The target is the acyl carrier protein of Micromonospora chaiyaphumensis.

Target sequence: MMENIREQVRAFLARYIRDREVADDEDIFTAGHVNSLFVMQLVLFVEGELDCPVADEDLELENFSSVDAIVALVERRTAAVRG

Starting nanobody, numbered sequentially along its chain, as is the target: DVQLVESGGGLVHPGGSLRLSCAASGRSSLISDMGWFRQAPGKDREFVAAISVPNGDTYYADSVQGRFTISRDNDKNSVYLQMNSLKPEDTAVYYCAAAGLTRSRRPRRLTLYWGRGTQVTVSS

Backbone model:
Amino acid sequence: MMENIREQVRAFLARYIRDREVADDEDIFTAGHVNSLFVMQLVLFVEGELDCPVADEDLELENFSSVDAIVALVERRTAAVRG
Amino acid sequence: DVQLVESGGGLVHPGGSLRLSCAASGRSSLISDMGWFRQAPGKDREFVAAISVPNGDTYYADSVQGRFTISRDNDKNSVYLQMNSLKPEDTAVYYCAAAGLTRSRRPRRLTLYWGRGTQVTVSS
């Protein structure tokens, strides 16, 4: 089942942030949970598992900083591809 | 404006060791984190190891924990991956990876860099 992007994003993050639960609106980079190279893992996950191309203009830390941000990025890009 | 150059790949027997090196050149002062990914034939590129510049913390994929060690030369923006107890499933192209943030600007732009890759083959 591919319909719950939010659950997939939560599951991906849970593999790497294991010491605490992360709220959907929590900034994972400001709290020191992950390093910026983790963004490369996120991009590979978004493109490979969520089938969502990430454009150069999407490469802002803020687009990857929380579950909410990543879901919004995916939803925005998926809508654009259909057009 | 940043180039990553890997070295140290090769052919080794199971149980053997290799040490990969990656040197960043160009505007390497923009790089804040470095690490390694790998891609085996027919599989997706996967994370192997990373080291954080601000605090030196290291991170490893479960499949390599205890066998691989990532380290960094603080003065040269180089990273090394010591790979011990190598197994046939470690066979892959290993890519150096780096991430940087645009200094002082908002929104903070991410720049992602990949090396060309170096082949590691573990075979009898």
């Amino acid at each position: 089942m591919m319909e719950n992007i939010r659950e997939q994003v939560r599951a991906f993050l849970a593999r790497y942030i294991r010491d605490r639960e992360v709220a959907d609106d929590e900034d994972i980079f400001t709290a020191g949970h992950v390093n910026s190279l983790f963004v490369m893992q996120l991009v590979l996950f978004v493109e490979g598992e969520l089938d969502c191309p990430v454009a150069d203009e999407d490469l802002e830390l803020e687009n990857f900083s929380s579950v909410d941000a990543i879901v919004a990025l995916v939803e925005r890009r998926t809508a654009a591809v259909r057009g | 404006d940043v180039q990553l150059v890997e070295s140290g790949g090769g052919l080794v027997h199971p149980g053997g060791s290799l040490r990969l090196s990656c040197a960043a050149s160009g505007r390497s002062s923009l790089i804040s984190d470095m690490g390694w990914f790998r891609q085996a034939p027919g599989k997706d590129r996967e994370f192997v190891a990373a080291i954080s510049v601000p605090n030196g913390d290291t991170y490893y994929a479960d499949s390599v924990q205890g066998r691989f060690t990532i380290s960094r030369d603080n003065d040269k923006n180089s990273v090394y991956l010591q790979m011990n107890s190598l197994k046939p499933e470690d066979t892959a192209v290993y890519y150096c990876a780096a991430a940087g943030l645009t200094r002082s600007r908002r929104p903070r732009r991410l720049t992602l860099y990949w090396g060309r890759g170096t082949q590691v083959t573990v075979s009898s």

Every structure and outcome here is computed, so a prediction, not an experiment, decides how each mutant ranks.

## Mutant 1: positions 32, 59 and 109

The mutant carrying p.Ser32His, p.Tyr59Asn and p.Arg109Lys is predicted to bind about as well as the parent sequence, here the starting nanobody. In CDR1, Ser32 hydrogen-bonds to target Ser36, which histidine only grazes. In CDR2, Tyr59 rests against target Asn35, while asparagine finds no lasting partner. In CDR3, lysine gives up Arg109's hydrogen bonding to the backbone of target Asp56 and Glu57. These contacts appear dispensable in this setting, and the parent sequence stays.

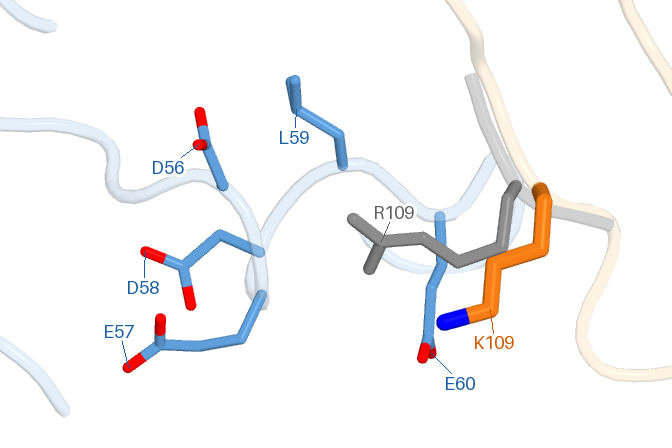
The p.Arg109Lys site beside target Asp56 to Glu60, with the old side chain in gray, the new one in orange and target residues in blue. Only one of the repeated predictions is pictured each time, with dashes for its possible hydrogen bonds; the discussion ignores those that don't recur across predictions.

## Mutant 2: position 99

The p.Ala99Val mutation seems to help predicted binding. Ala99, in CDR3, lies against target Ser36 and Leu37. Valine instead meets Leu37, Val39 and Met40, all nonpolar residues of the same target helix, and binder Ala50 also comes into contact with Leu37. The branched side chain probably fills hydrophobic space that alanine leaves open. This mutant becomes the parent sequence.

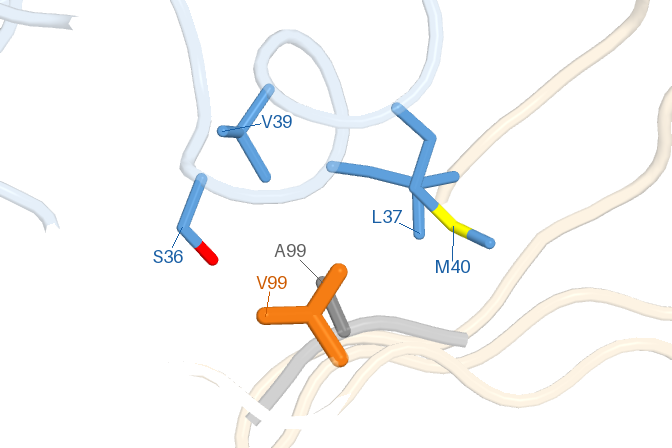
The p.Ala99Val site with target Ser36, Leu37, Val39 and Met40.

## Mutant 3: position 50

The p.Ala50Phe mutant shows reduced binding in the prediction. The CDR2 ring keeps alanine's contact with target Leu37 and reaches Met40, and framework Phe47 now meets Leu37 too. However, binder Asp33 loses its hydrogen bond to the target Ser36 backbone, Tyr59 leaves target Asn35, and Val99 leaves target Leu37. Among these neighbours, making room for the ring may cost more than it earns. The mutation is set aside.

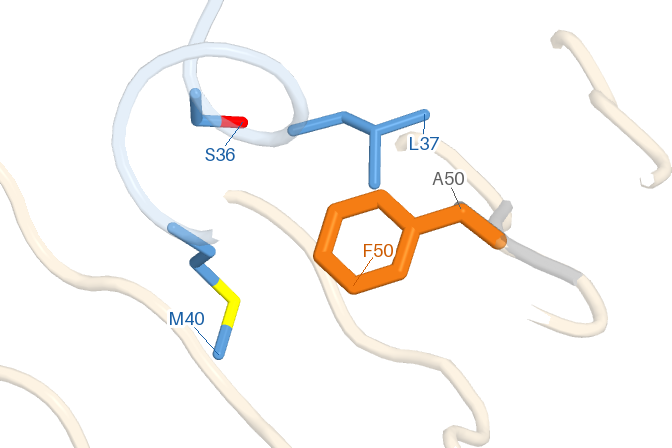
The p.Ala50Phe site with target Ser36, Leu37 and Met40, the old binder overlaid on the new pose.

## Mutant 4: positions 33, 97, 107 and 110

With p.Asp33His, p.Ala97Tyr, p.Pro107His and p.Leu110Met, predicted affinity falls sharply. No reliable complex emerges, so only the old contacts are known. Asp33 in CDR1 hydrogen-bonds to target Ser36. In CDR3, Ala97 touches target Met40, Pro107 lies against Glu60, and Leu110 nestles among Val39, Leu59, Glu60 and Leu61. Tyrosine may be too bulky beside Met40, but no mutation is isolated, and none is kept.

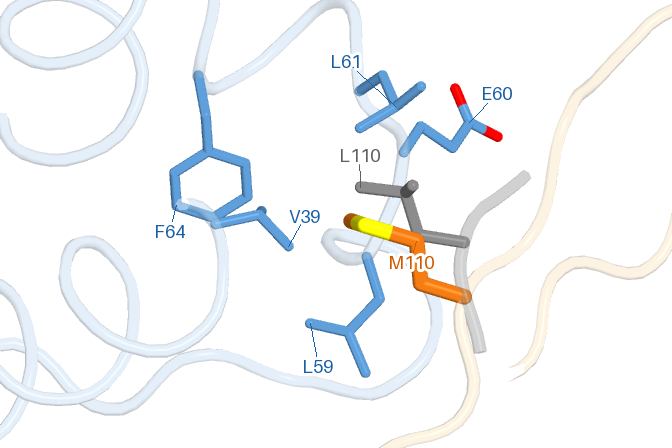
The p.Leu110Met site with target Val39, Leu59, Glu60, Leu61 and Phe64.

## Mutant 5: positions 97, 109 and 112

The combination of p.Ala97Tyr, p.Arg109Lys and p.Leu112Thr is expected to bind far less avidly than the parent sequence. Again the pose is too uncertain to read. In the parent sequence, Arg109 bonds to the target Asp56 backbone and pairs with Glu60, while Ala97 and Leu112 flank target Met40. Tyr97 is shared with mutant 4, which adds to the suspicion of crowding, though the smaller, more polar Thr112 could also weaken hydrophobic packing. The mutant is dropped.

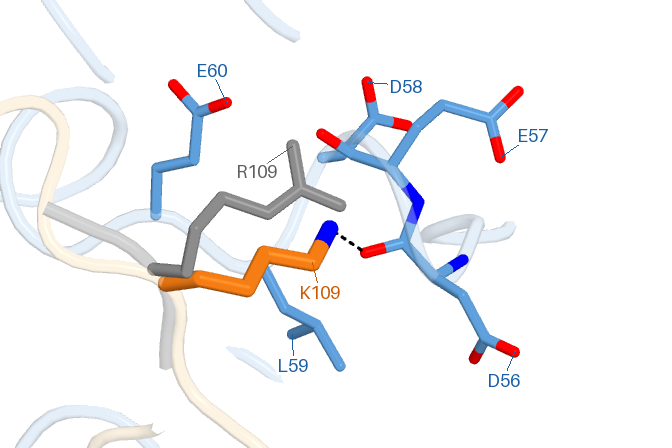
The p.Arg109Lys site with target Asp56 to Glu60.

## Mutant 6: position 110

The p.Leu110Ile mutation seems to make little difference to predicted binding. Isoleucine preserves leucine's contacts with target Val39, Leu59, Glu60 and Leu61, along with the main-chain hydrogen bond to Leu59. It also reaches target Phe64, without evident benefit. This largely nonpolar pocket apparently accepts either isomer, and the parent sequence is unchanged.

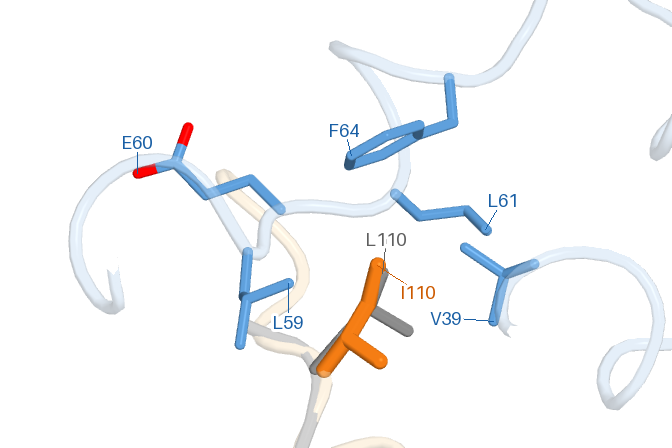
The p.Leu110Ile site with target Val39, Leu59, Glu60, Leu61 and Phe64.

## Mutant 7: positions 33, 50, 110 and 112

The mutant with p.Asp33His, p.Ala50Phe, p.Leu110Ile and p.Leu112Met shows improved predicted binding. His33 retains a hydrogen bond to target Ser36, though not to its backbone, and lies along Asn35 to Leu37. Phe50 spans target Leu37 and Met40, Ile110 reaches Phe64, and Met112 exchanges Leu59 for Val43 while staying on Met40. Binder Phe47 and Tyr59 settle against target Leu37, and the Val99 backbone bonds to Ser36. Framework contacts with target Gln41 disappear, as does that of binder Phe37 with Leu37.

Phe50 alone is unfavorable and Ile110 alone is neutral, so His33 or Met112 may provide a setting that suits the ring. The credit belongs to the set, which enters the parent sequence whole.

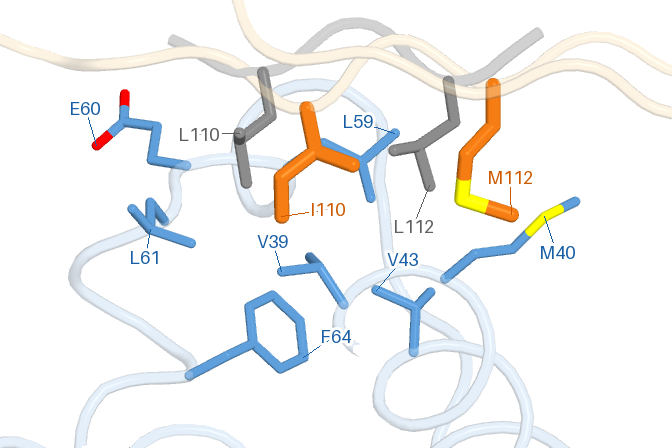
The p.Leu110Ile and p.Leu112Met sites with target Val39, Met40, Val43, Leu59 to Leu61 and Phe64.

## Mutant 8: positions 59, 101, 109 and 110

As a result of p.Tyr59His, p.Leu101Gly, p.Arg109Ile and p.Ile110Val, computed affinity drops steeply. The mutant has no trustworthy pose. In the parent sequence, Tyr59 covers target Leu37, CDR3 Leu101 meets Val34 and Ser36, Arg109 forms a salt bridge with Asp56, and Ile110 occupies the pocket by Phe64. Removing a charge and shrinking several packing side chains together probably strips away too much support. None of these mutations is retained.

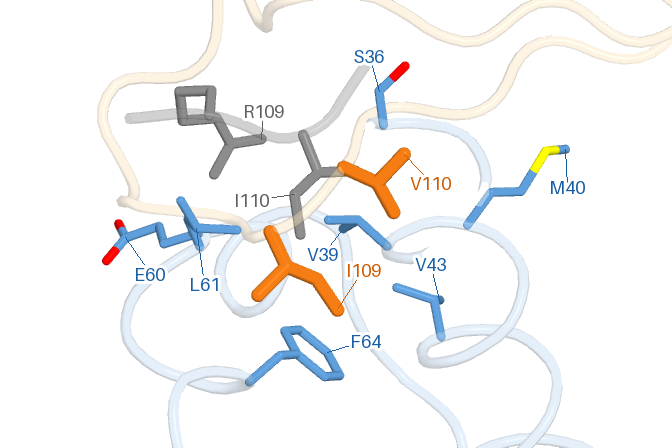
The p.Arg109Ile and p.Ile110Val sites, overlaid on the earlier pose, with target Val39, Met40, Glu60, Leu61 and Phe64.

## Mutant 9: positions 50, 107 and 112

The p.Phe50Ala, p.Pro107Ala and p.Met112Ala mutant is predicted to bind much less avidly than the parent sequence. Ala50 still touches target Leu37 but cannot reach Met40, Ala107 lets go of Glu60, and Ala112 keeps Met40 but loses Val43. Binder His33, Arg109 and Ile110 also shed contacts, while Phe47 regains target Gln41. The alanines probably leave the hydrophobic helix face poorly covered, although their separate costs are unknown. The parent sequence stands.

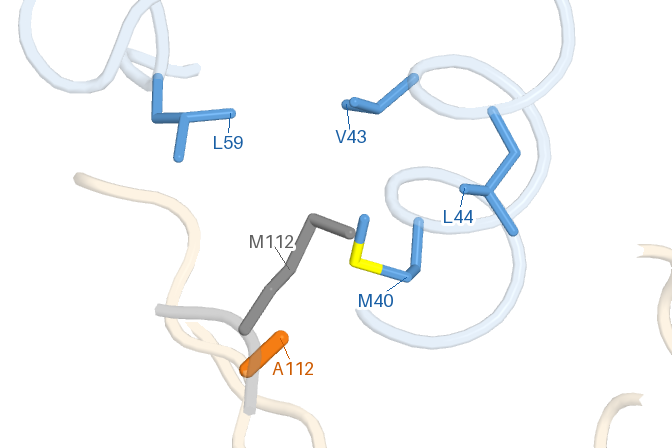
The p.Met112Ala site with target Met40, Val43, Leu44 and Leu59.

## Mutant 10: position 108

The p.Arg108Val mutation seems to leave predicted binding much as it is. Like arginine, valine at this CDR3 position leans on target Leu61 and shares a main-chain hydrogen bond with it. That bond needs no particular side chain, which may explain why the charge can go. Binder Val99 loses its backbone bond to target Ser36 at no apparent cost. The mutation is not adopted here.

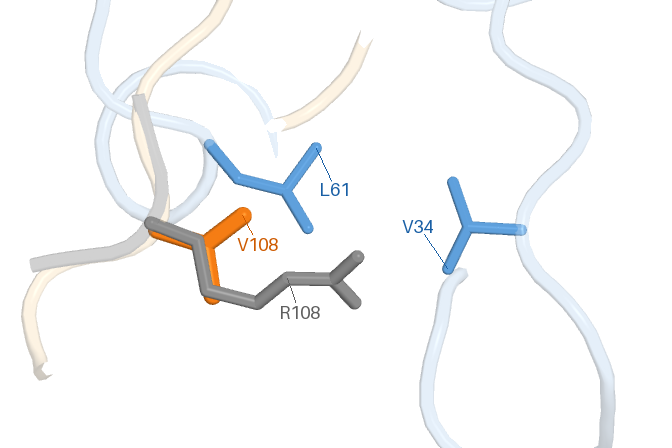
The p.Arg108Val site with target Val34 and Leu61.

## Mutant 11: positions 99, 107 and 108

The mutant combining p.Val99Arg, p.Pro107Leu and p.Arg108Tyr shows greatly reduced binding in the prediction. No dependable arrangement of the complex is found. In the parent sequence, Val99 sits against target Ser36 and Met40, with Pro107 on Glu60 and Arg108 on Leu61. A long, charged arginine in valine's mostly nonpolar site is a plausible cause, but the other mutations may contribute. All are discarded.

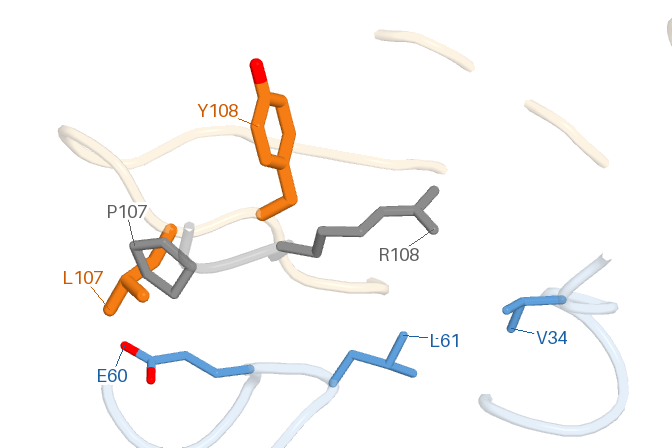
The p.Arg108Tyr and p.Pro107Leu sites, overlaid on the earlier pose, with target Val34, Glu60 and Leu61.

## Mutant 12: positions 32, 59, 101 and 112

With p.Ser32Pro, p.Tyr59Arg, p.Leu101Met and p.Met112Leu, modelled affinity decreases greatly. Pro32 loses serine's hydrogen bond to target Ser36, and Arg59 only brushes Leu37, where tyrosine packs. Met101 moves from target Val34 and Ser36 to Leu61, and Leu112 keeps Val43 but not Met40. Binder His33 withdraws from target Asn35 and Leu37, and Phe50 from Met40. New contacts, including a salt bridge from Arg108 to target Glu62, apparently cannot offset the loosening around the helix. The parent sequence is retained.

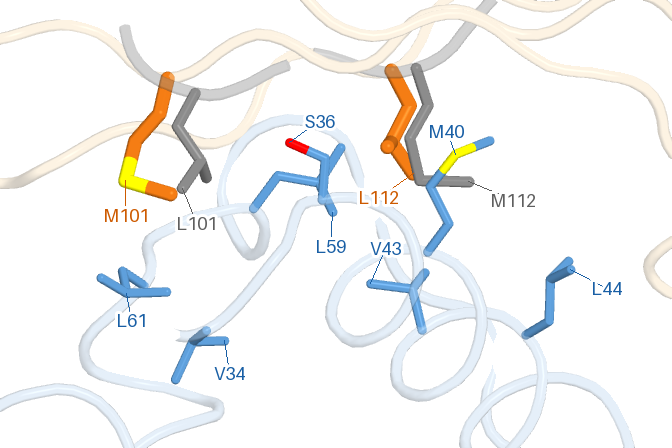
The p.Met112Leu and p.Leu101Met sites with target Val34, Ser36, Met40, Val43 and Leu61.

## Mutant 13: positions 28, 32 and 108

The p.Ser28Thr, p.Ser32Asp and p.Arg108Val mutant is predicted to bind more avidly than the parent sequence. Position 28, in CDR1, has no persistent target contact as either residue. Asp32 merely skims target Ser36, where serine hydrogen-bonds, and Val108 keeps arginine's interactions with target Leu61. The contacts do not explain the gain. Since Val108 alone is neutral, the CDR1 mutations may matter, perhaps through loop shape. All three join the parent sequence.

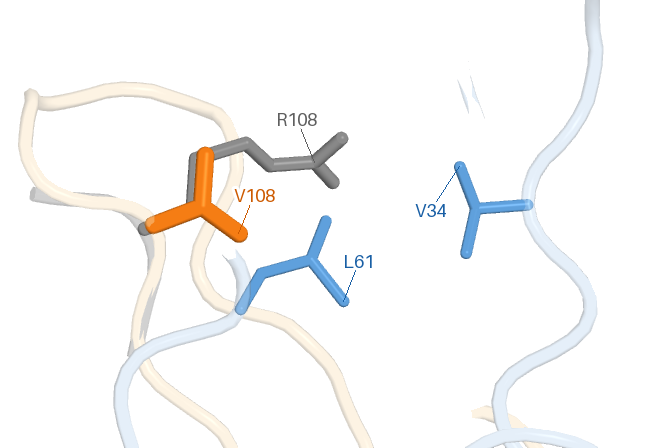
The p.Arg108Val site with target Val34 and Leu61.

## Mutant 14: positions 32, 107, 108 and 109

Together, p.Asp32Tyr, p.Pro107Thr, p.Val108Gln and p.Arg109Lys seem to hurt predicted binding. Tyr32 makes fuller contact with target Ser36, but Thr107 has only a fleeting hold on Glu60, where proline rests. Gln108 preserves the interactions with target Leu61, and Lys109 keeps the salt bridge to Asp56. Binder Val99 loses its bond to target Ser36, but that also happens harmlessly in mutant 10. These modest shifts leave the cause unclear, and the mutant is not taken forward.

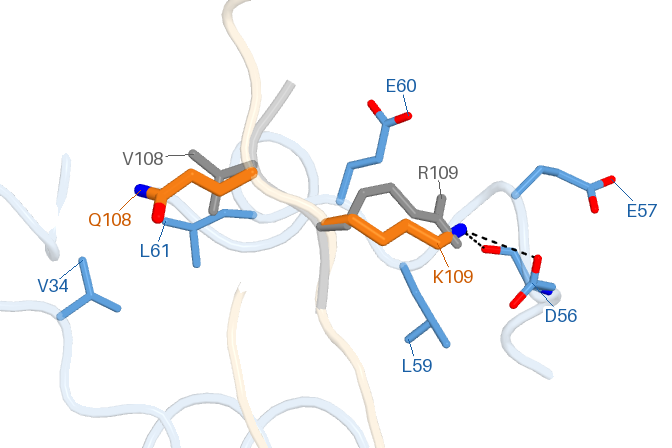
The p.Arg109Lys and p.Val108Gln sites with target Asp56, Leu59, Glu60 and Leu61.

## Mutant 15: position 112

The p.Met112Pro mutant shows a large loss of predicted binding. In the parent sequence, Met112 stretches across target Met40, Val43 and Leu44. Proline touches only target Leu59, and binder Phe50 also slips off Met40. The short ring probably cannot cover this hydrophobic patch, and its constrained backbone may distort CDR3. Methionine stays.

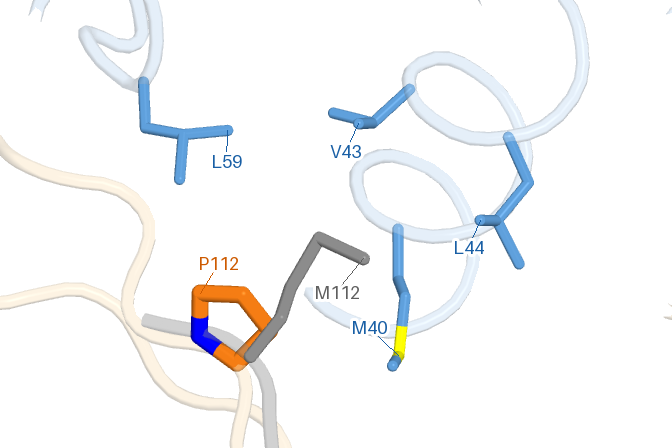
The p.Met112Pro site with target Met40, Val43, Leu44 and Leu59.

## Mutant 16: position 107

After p.Pro107Ile, computed affinity holds roughly steady. Isoleucine lies against target Glu60 just as proline does. This suggests that the position does not depend on proline's rigid ring, and that another nonpolar side chain can supply the contact. The parent sequence keeps Pro107.

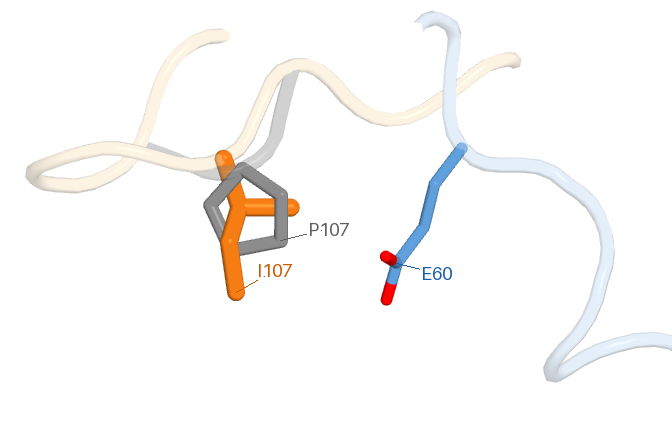
The p.Pro107Ile site with target Glu60.

## Mutant 17: positions 50, 101 and 103

The p.Phe50Tyr, p.Leu101Met and p.Arg103Ile mutant is expected to bind far less avidly than the parent sequence. Tyr50 still meets target Leu37 and Met40, but brings a hydroxyl to a nonpolar site. Met101 trades target Val34 for Leu61, and Ile103, in CDR3, loses arginine's hydrogen bond to the Val34 backbone. Binder Val99 loses its bond to target Ser36, while Ala97 gains contact with Met40 and Arg109 a salt bridge to Glu60. Releasing target Val34 may be the main cost, though no mutation is tested alone. The mutant is set aside.

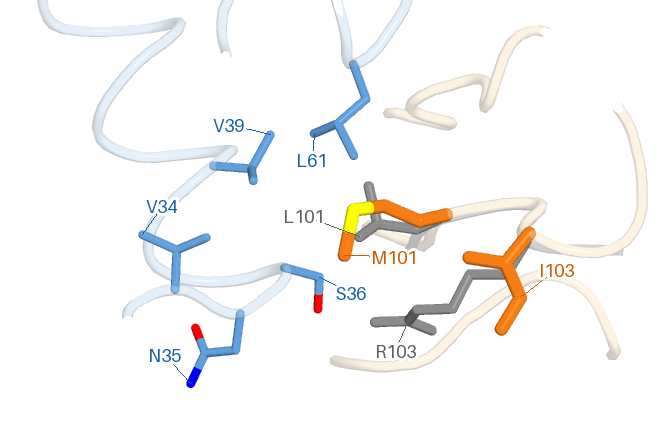
The p.Leu101Met and p.Arg103Ile sites with target Val34, Asn35, Ser36, Val39 and Leu61.

## What this target asks of a binder

The best design is mutant 13, which ranks far above the starting nanobody and has a confidently predicted interface. It carries p.Ser28Thr, p.Ser32Asp, p.Asp33His, p.Ala50Phe, p.Ala99Val, p.Arg108Val, p.Leu110Ile and p.Leu112Met.

Final sequence: DVQLVESGGGLVHPGGSLRLSCAASGRTSLIDHMGWFRQAPGKDREFVAFISVPNGDTYYADSVQGRFTISRDNDKNSVYLQMNSLKPEDTAVYYCAAVGLTRSRRPVRITMYWGRGTQVTVSS

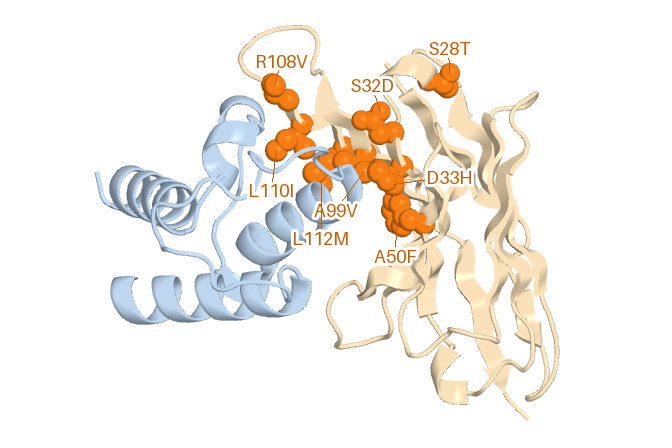
The final complex, with the target in pale blue, the binder in pale orange and side chains that differ from the start as orange spheres.

Above all, the predictions favor hydrophobic cover for target Leu37, Met40, Val43 and Leu44. Valine at binder position 99 is the only gain traced to a single mutation, and methionine suits position 112. Phe37, Phe47, Tyr59 and Trp114 of the binder complete the cover. Phe50 is favored only in context, arriving with His33, Ile110 and Met112.

Along target Leu59 to Leu61, the predictions favor main-chain hydrogen bonds from binder positions 108 and 110, with leucine or isoleucine at 110. Position 107 accepts proline or isoleucine, and 108 arginine or valine. At the margins, the best design places Arg109 against target Asp56, His33 against Asn35 and Ser36, and Leu101 and Arg103 against Val34, though none of these is tested alone.

The clearest thing to avoid is proline at binder position 112. On the weaker evidence of combined mutations, the predictions also disfavor tyrosine at 97, arginine at 99, methionine or glycine at 101, and trimming several packing side chains at once.